# Changing a minibinder against a DUF6634 family protein

The binder covers an exposed strand edge on its target, a DUF6634 family protein from Phyllobacteriaceae, together with a cluster of charged side chains and a largely hydrophobic patch.

Target sequence: GSLPEELAGVEPPILDRWAPAFGNNVFLVGLSTGHPKLIGENRLISTSELMLVSEDQTWARTLSRWYRLGREVSRTELDG

Starting binder, 94 residues: SFRAAVEAVIDEIREEGKGKSADEIKKLVEDVGKKRGLDILVEIEEEGDDESKKKKIPVSISIELKDDMSDEIALIYTRRLHIAVMQILAENQQ

The two are predicted to dock like this:
């Protein structure tokens, strides 16, 4: 689907090398650039609960904010 | 090592975090992380301390990567820290 209208005029952080993570809820882990509070380039973060992912996996919404998604990390790299 | 440091943070916050508020947990995790050589930042968006706001606590965690650290190991242990923090917060809300 198309990008939500909330993204118009907003520059969300980029989450690269991301993967879903599963606890009591679902969240993302990845390398963040441009996060307004977790400042840094390619900064390792976990997000708040994942609410929505675009069908083509280019955008995600967490409880807190939108993210532009970069490369997904393969599942074998997260087996641990 | 990064792995050992994150595991130590998890163990300590599970002991010291019982009964603490979300803001107290944020400070605890960041302080214990700093003691263990980790630059951890916890973001919690509580819009108030009103009891009617028993909604999910949005938590985002950041750990500063060193240049030569494996992405896989870093992501695995960041996930584990996040899960531990969420478990403590959930247990404290009961």
């Amino acid at each position: 689907g198309s990008l939500p209208e909330e993204l118009a005029g907003v520059e969300p952080p980029i989450l690269d090398r991301w993967a879903p993570a599963f606890g009591n809820n679902v969240f993302l882990v990845g390398l963040s650039t441009g996060h307004p509070k977790l400042i840094g380039e390619n900064r390792l973060i976990s997000t708040s609960e994942l609410m929505l992912v675009s069908e083509d996996q280019t955008w995600a919404r967490t409880l807190s904010r939108w993210y532009r998604l970069g490369r997904e990390v393969s599942r074998t790299e997260l087996d641990g | 090592s990064f792995r050992a440091a994150v595991e130590a943070v998890i163990d300590e916050i599970r002991e010291e975090g019982k009964g603490k508020s979300a803001d107290e947990i944020k400070k605890l995790v960041e302080d214990v992380g700093k003691k263990r050589g980790l630059d951890i930042l916890v973001e919690i968006e509580e819009e108030g301390d009103d009891e009617s706001k028993k909604k999910k606590i949005p938590v985002s965690i950041s750990i500063e990567l060193k240049d030569d650290m494996s992405d896989e190991i870093a992501l695995i242990y960041t996930r584990r820290l996040h899960i531990a923090v969420m478990q403590i917060l959930a247990e404290n809300q009961q």

The binder's second strand pairs with the target's backbone at Ser46 and Ser48. Its first strand and nearby loops face target residues Lys37, Arg43 and Arg65, while its third helix lies over target Phe27, Val29 and Leu44.

All structures, and all judgments of whether a change helps or harms binding, come from computation rather than measurement. Each mutant is made from and compared with the reference, the best design so far.

## E43W

Binder Glu43, in the first strand, hydrogen-bonds to target His35, rests against Lys37 and forms a salt bridge with Arg65. With tryptophan here, the mutant ranks about level with the reference, which stays in place. Trp43 keeps only the Lys37 contact, so the glutamate's polar interactions appear dispensable.

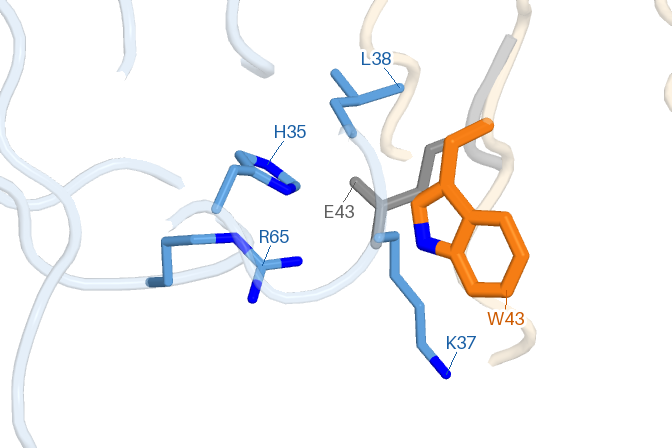
E43W beside target His35, Lys37, Leu38 and Arg65, with the old side chain gray, the new one orange and target residues blue. Here and below, any dashes link polar atoms that lie close in one sampled model; only those that persist from model to model count as bonds in the text.

## E64F

Glu64, in the binder loop after the second strand, pairs with the charge of target Arg43. Phenylalanine leaves predicted affinity essentially unchanged and is not kept. Its ring lies against the same arginine, and this packing may make up for the salt bridge.

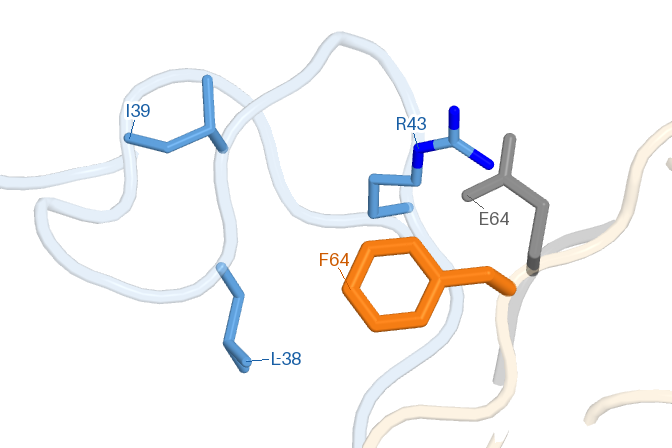
E64F with target Leu38, Ile39 and Arg43.

## M86P

Met86, in the binder's third helix, has no lasting contact with the target. The proline mutant ranks far lower and is discarded. No reliable bound arrangement emerges for it. Proline lacks the amide hydrogen needed for helical hydrogen bonding, so it may disturb the helix that carries several contact residues.

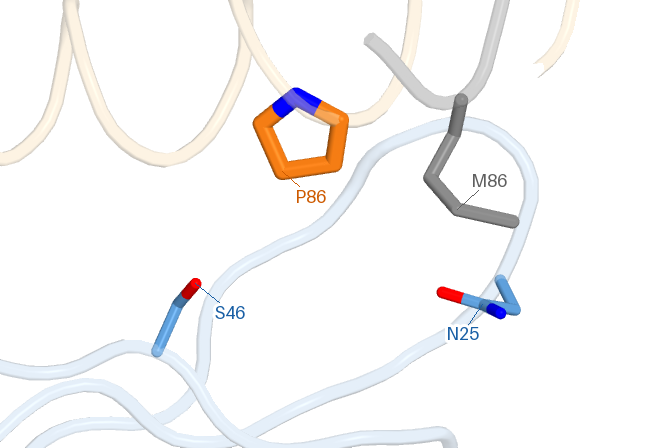
M86P with target Asn25 and Ser46.

## K56R

Binder Lys56, in a loop, forms a salt bridge with target Glu49. Arginine makes no appreciable difference to the ranking and is not adopted. It preserves the salt bridge and also reaches target Leu63. Either positive side chain seems to serve here.

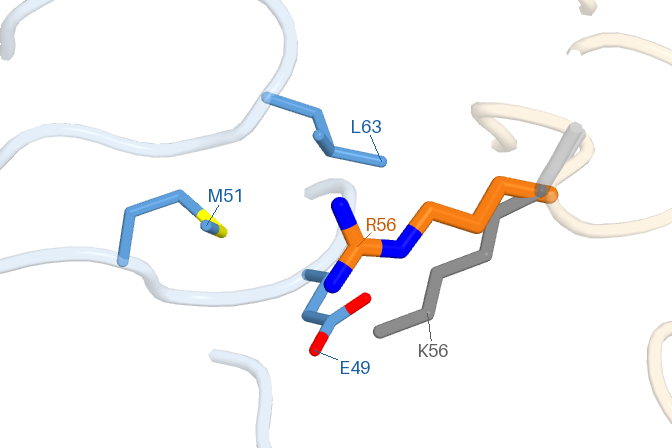
K56R with target Glu49, Met51 and Leu63.

## L65E/I76Q/M86P

Of these binder residues, only Leu65, in a loop, touches the target steadily, at Leu44; Ile76 and Met86 belong to the third helix. The mutant is predicted to bind more weakly and is dropped. None of the new side chains holds a contact, and binder Leu75 also leaves target Leu44. Lost hydrophobic cover or the proline could be responsible. The contacts do not explain why the penalty is milder than with M86P alone.

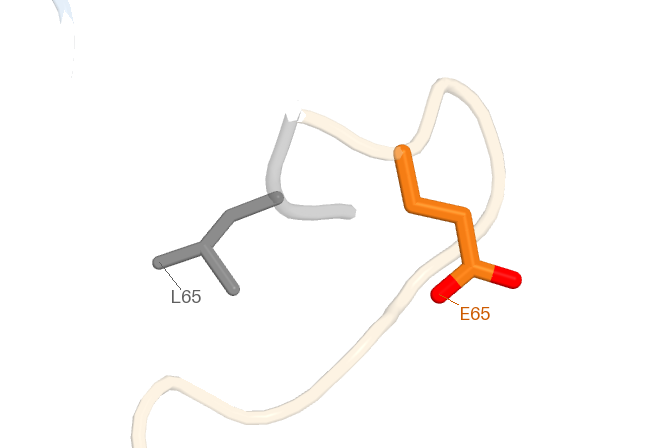
L65E, with the old binder laid onto the new pose and no target residue near enough to be drawn.

## P58Y

Binder Pro58 sits in the loop just before the second strand and leans on target Leu63. Tyrosine is expected to leave affinity about where it was, and the reference stands. The larger ring spreads across target Ser48, Leu63 and Ser64, but the salt bridge from binder Lys56 to target Glu49 disappears. Gains and losses may roughly cancel.

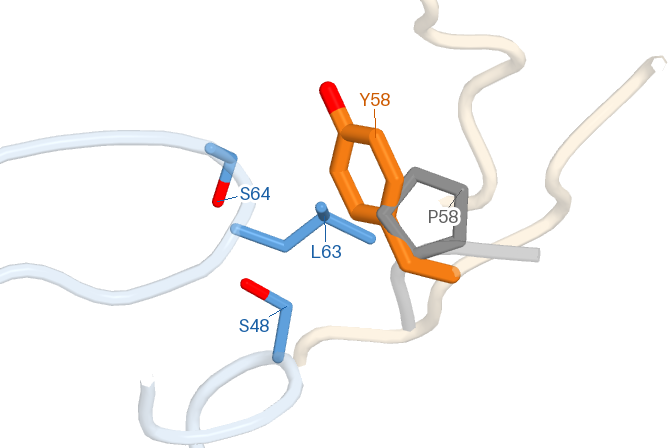
P58Y with target Ser48, Leu63 and Ser64.

## E45F

Glu45, in the loop after the binder's first strand, touches target Ser64 and forms a salt bridge with Arg65. Phenylalanine is expected to reduce affinity and is rejected. Phe45 still meets Ser64 but cannot pair with the arginine's charge. A bulky hydrophobic group is probably a poor match for this polar spot.

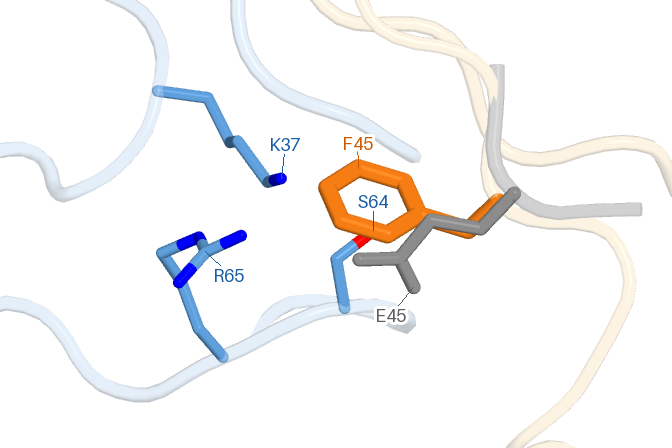
E45F with target Lys37, Ser64 and Arg65.

## L75W

Binder Leu75, in the third helix, rests on target Val29, Leu44 and Leu78. The tryptophan mutant is predicted to bind more tightly and becomes the reference. Trp75 keeps the contact with Val29 and reaches target Arg75, although it no longer touches the two leucines in this model. The broad indole ring plausibly covers more of the patch than leucine can, and it suits both aliphatic neighbors and the flat end of an arginine.

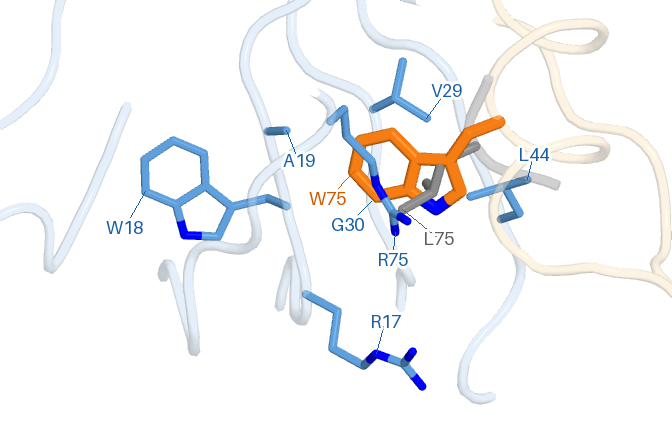
L75W with target Arg17, Trp18, Ala19, Val29, Gly30, Leu44 and Arg75.

## I83N

Farther along the same helix, binder Ile83 lies against target Phe27. With asparagine the design ranks higher, so the reference now carries L75W/I83N. Asn83 retains the Phe27 contact and adds a hydrogen bond to the backbone of target Phe22, a role that binder Arg79 gives up. Binder Ser60 and Ile61 also gain hydrogen bonds with target Ser46. The likely advantage is that a short amide can satisfy an exposed backbone group while still resting on the aromatic ring.

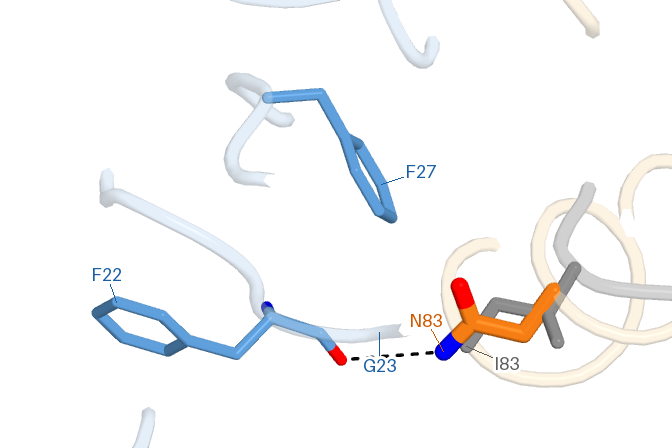
I83N with target Phe22, Gly23 and Phe27.

## E45I/S60T/N83F

In the reference, binder Glu45 pairs with target Arg65, second-strand Ser60 hydrogen-bonds to the backbone of target Ser46 and Ser48, and Asn83 engages target Phe22 and Phe27. This combination is predicted to bind far more weakly and is set aside.

Ile45 touches Ser64 in place of the salt bridge. Thr60 keeps the bond to Ser48 and nestles against target Leu38, Ile45 and Thr47, while Phe83 holds no regular contact. Several polar interactions vanish together, so the loss cannot be assigned to one change, though the earlier single changes make positions 45 and 83 reasonable suspects.

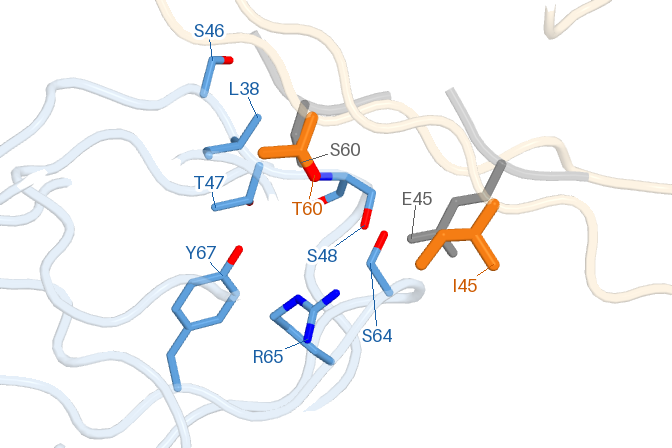
S60T and E45I with target Leu38, Ser46, Thr47, Ser48, Ser64, Arg65 and Tyr67.

## I61L/S62Y/W75Y

Binder Ile61 pairs through its backbone with target Ser46. Its strand neighbor Ser62 touches target Leu38, Arg43 and Ile45, and hydrogen-bonds to Arg43 and the backbone of Leu44. In the current reference, Trp75 covers target Ala19, Ala21, Val29 and Arg75. The triple mutant ranks lower and goes no further.

Leu61 preserves the backbone pairing. Tyr62 touches Leu38 and Ile45 but loses both hydrogen bonds. Tyr75 bonds to the backbone of target Arg17 and lies across a broad area that includes Val29 and Leu78. Extensive contact thus does not guarantee a better prediction. Bulk at position 62 may be the difficulty, but no mutant tests it alone.

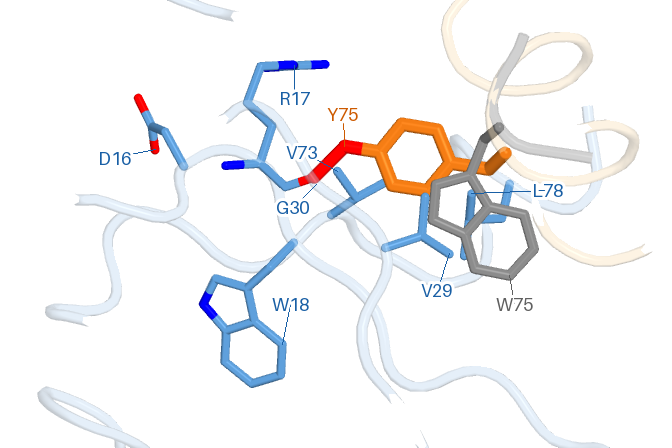
W75Y with target Asp16, Arg17, Trp18, Val29, Gly30, Val73 and Leu78.

## E45Q

Glutamine removes the charge with which binder Glu45 pairs with target Arg65, while keeping a similar shape. Predicted binding holds steady, and the glutamate stays. Gln45 hydrogen-bonds to target Ser64 instead. This suggests that the trouble with phenylalanine came from its bulk or hydrophobicity more than from the missing salt bridge.

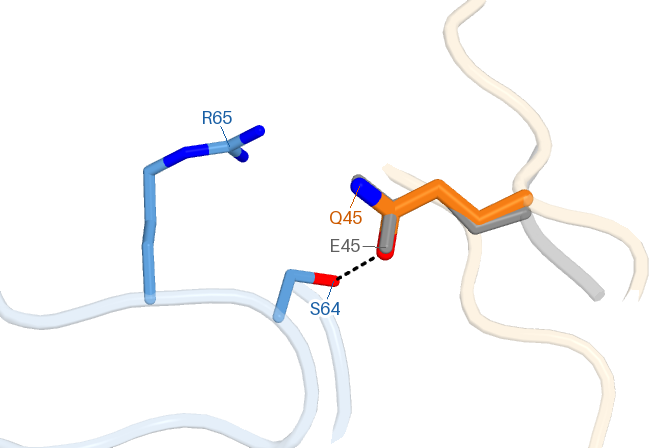
E45Q with target Ser64 and Arg65.

## N83M

Binder Asn83 hydrogen-bonds to the backbone of target Phe22 and touches Phe27. Methionine is expected to reduce affinity sharply, so asparagine remains. Met83 keeps the Phe27 contact but loses the hydrogen bond, which passes back to binder Arg79. The bonds to target Ser46 that arrived with asparagine also go, as does a salt bridge between binder Asp71 and target Arg17. Together with I83N, this suggests that the short polar side chain helps seat the whole binder in a way that hydrophobic packing alone does not.

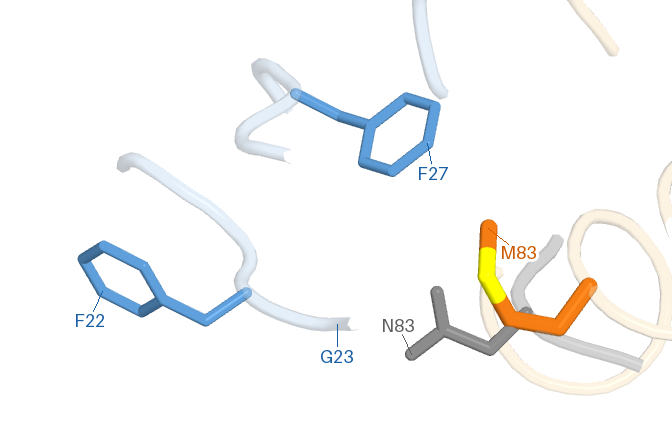
N83M with target Phe22, Gly23 and Phe27.

## E45D

Aspartate shortens binder Glu45, the partner of target Arg65, by one carbon. The mutant ranks alongside the reference and does not replace it. Asp45 makes no persistent contact with the target. Since even this carries no evident cost, the position appears to need polarity more than any particular interaction.

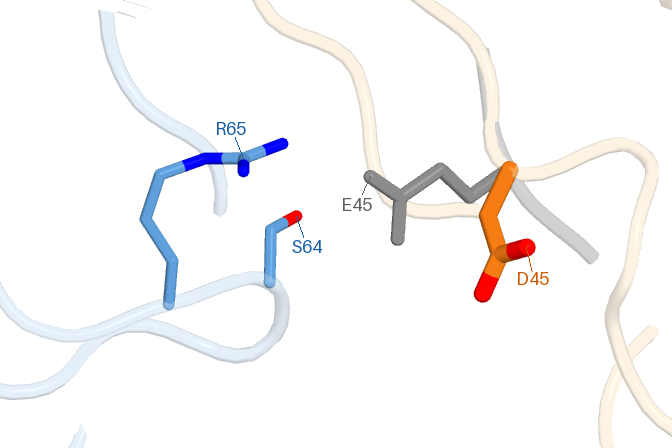
E45D with target Ser64 and Arg65.

## P58T

Binder Pro58 rests on target Leu63 at the entrance to the second strand. With threonine, the binder is predicted to bind more weakly, and proline is retained. Thr58 touches target Ser48 and Leu63, but neighboring Val59 loses its backbone hydrogen bond to Ser48, and the salt bridge from Lys56 to target Glu49 breaks. Tyrosine also broke that bridge without a penalty, so the loosened strand pairing is the more likely cause.

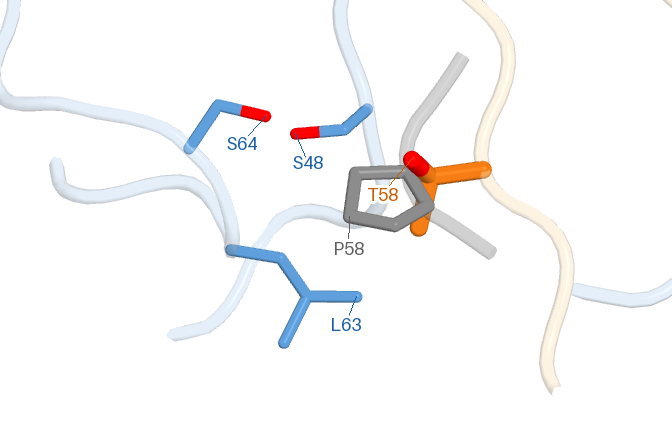
P58T with target Ser48, Leu63 and Ser64.

## R79I

Arg79, in the binder's third helix, touches target Ala21 in the current reference. Isoleucine has a neutral effect on the ranking and is not carried forward. It contacts Phe27 and Val29 as well as Ala21. The hydrophobic patch accepts a nonpolar side chain here, but neither the extra packing nor the arginine's charge seems decisive.

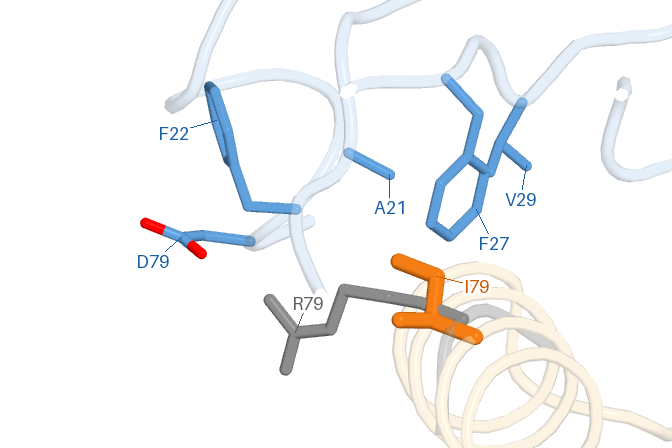
R79I with target Ala21, Phe22, Phe27, Val29 and Asp79.

## S60G/S62F/W75V

Binder Ser60 and Ser62 hydrogen-bond along the target's strand edge, the first to Ser46 and Ser48 and the second to Arg43 and Leu44, while Trp75 covers the patch around target Val29. The mutant ranks far below the reference and is abandoned.

The binder shifts on the target. Gly60 only grazes Leu38 and Ser46, Phe62 touches just Arg43, and Val75 just Val29. Salt bridges to target Arg65 and Glu49 are lost too. A more flexible strand, a bulky ring at position 62 and a much smaller side chain at position 75 could each contribute, and their effects cannot be separated.

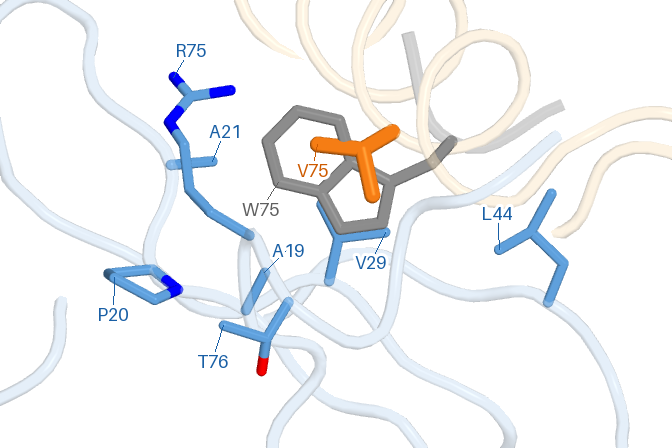
W75V with target Ala19, Pro20, Ala21, Val29, Leu44, Arg75 and Thr76.

## S60E/S62A/R79A

Here the changes fall on the same two binder serines, with their hydrogen bonds to the strand edge, and on Arg79, which touches target Ala21. The combination is expected to enhance affinity and becomes the reference.

Glu60 hydrogen-bonds to target His35 and Tyr67, rests on Thr47 and forms a salt bridge with Arg65, which binder Glu43 releases. Ala62 fits against target Leu38 and Arg43 without the serine's hydrogen bonds, and Ala79 touches Phe27. A carboxylate surrounded by hydrogen-bond donors and a positive charge is an attractive explanation, but the gain belongs to the three changes together. The result also suggests that size matters more than hydrogen bonding at position 62.

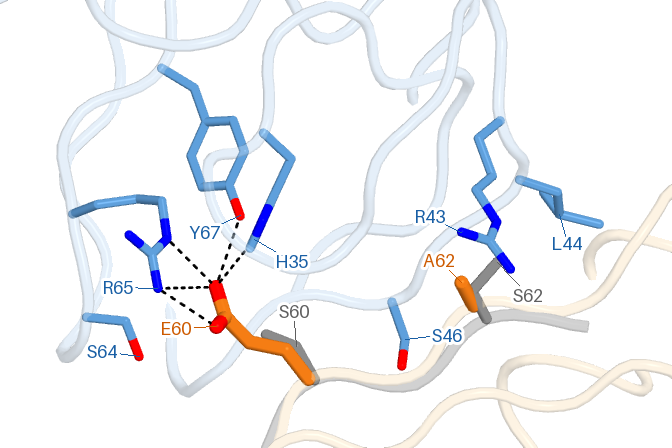
S60E and S62A with target His35, Arg43, Leu44, Ser46, Ser64, Arg65 and Tyr67.

## The resulting design

The best design overall is S60E/S62A/L75W/R79A/I83N. It ranks far higher than the starting binder, and its interface is predicted with confidence.

Final sequence: SFRAAVEAVIDEIREEGKGKSADEIKKLVEDVGKKRGLDILVEIEEEGDDESKKKKIPVEIAIELKDDMSDEIAWIYTARLHNAVMQILAENQQ

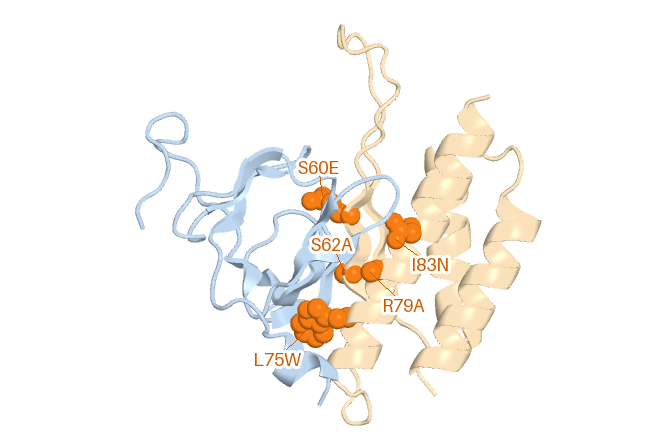
The whole final complex, with the target pale blue, the binder pale orange and the side chains that differ from the start as orange spheres.

## What the target asks of a binder

The predictions favor a strand paired with the target's exposed edge, with the backbones of binder Val59, Ile61 and Ile63 bonded to target Ser48, Ser46 and Leu44. Along that strand, the best design places glutamate at position 60, facing target His35, Arg65 and Tyr67, and a small side chain at position 62, although these choices were only tested in combination.

On the helix, the clearest preferences are for tryptophan at position 75 and asparagine at position 83. In the final model, Trp75 spreads over target Val29, Leu31, Leu44 and Leu78 and hydrogen-bonds to the backbone of Arg17 and Val29. Asn83 bonds to the backbone of target Phe22 and, with binder Ala79 and His82, rests on Phe27. Positions 43, 64 and 79 are tolerant, position 56 accepts lysine or arginine, and position 45 accepts several polar residues.

The predictions argue against proline within the third helix, methionine at position 83, phenylalanine at position 45 and threonine at position 58. Aromatic residues at position 62 and smaller replacements for Trp75 also deserve caution, though they appear only in mutants with several changes.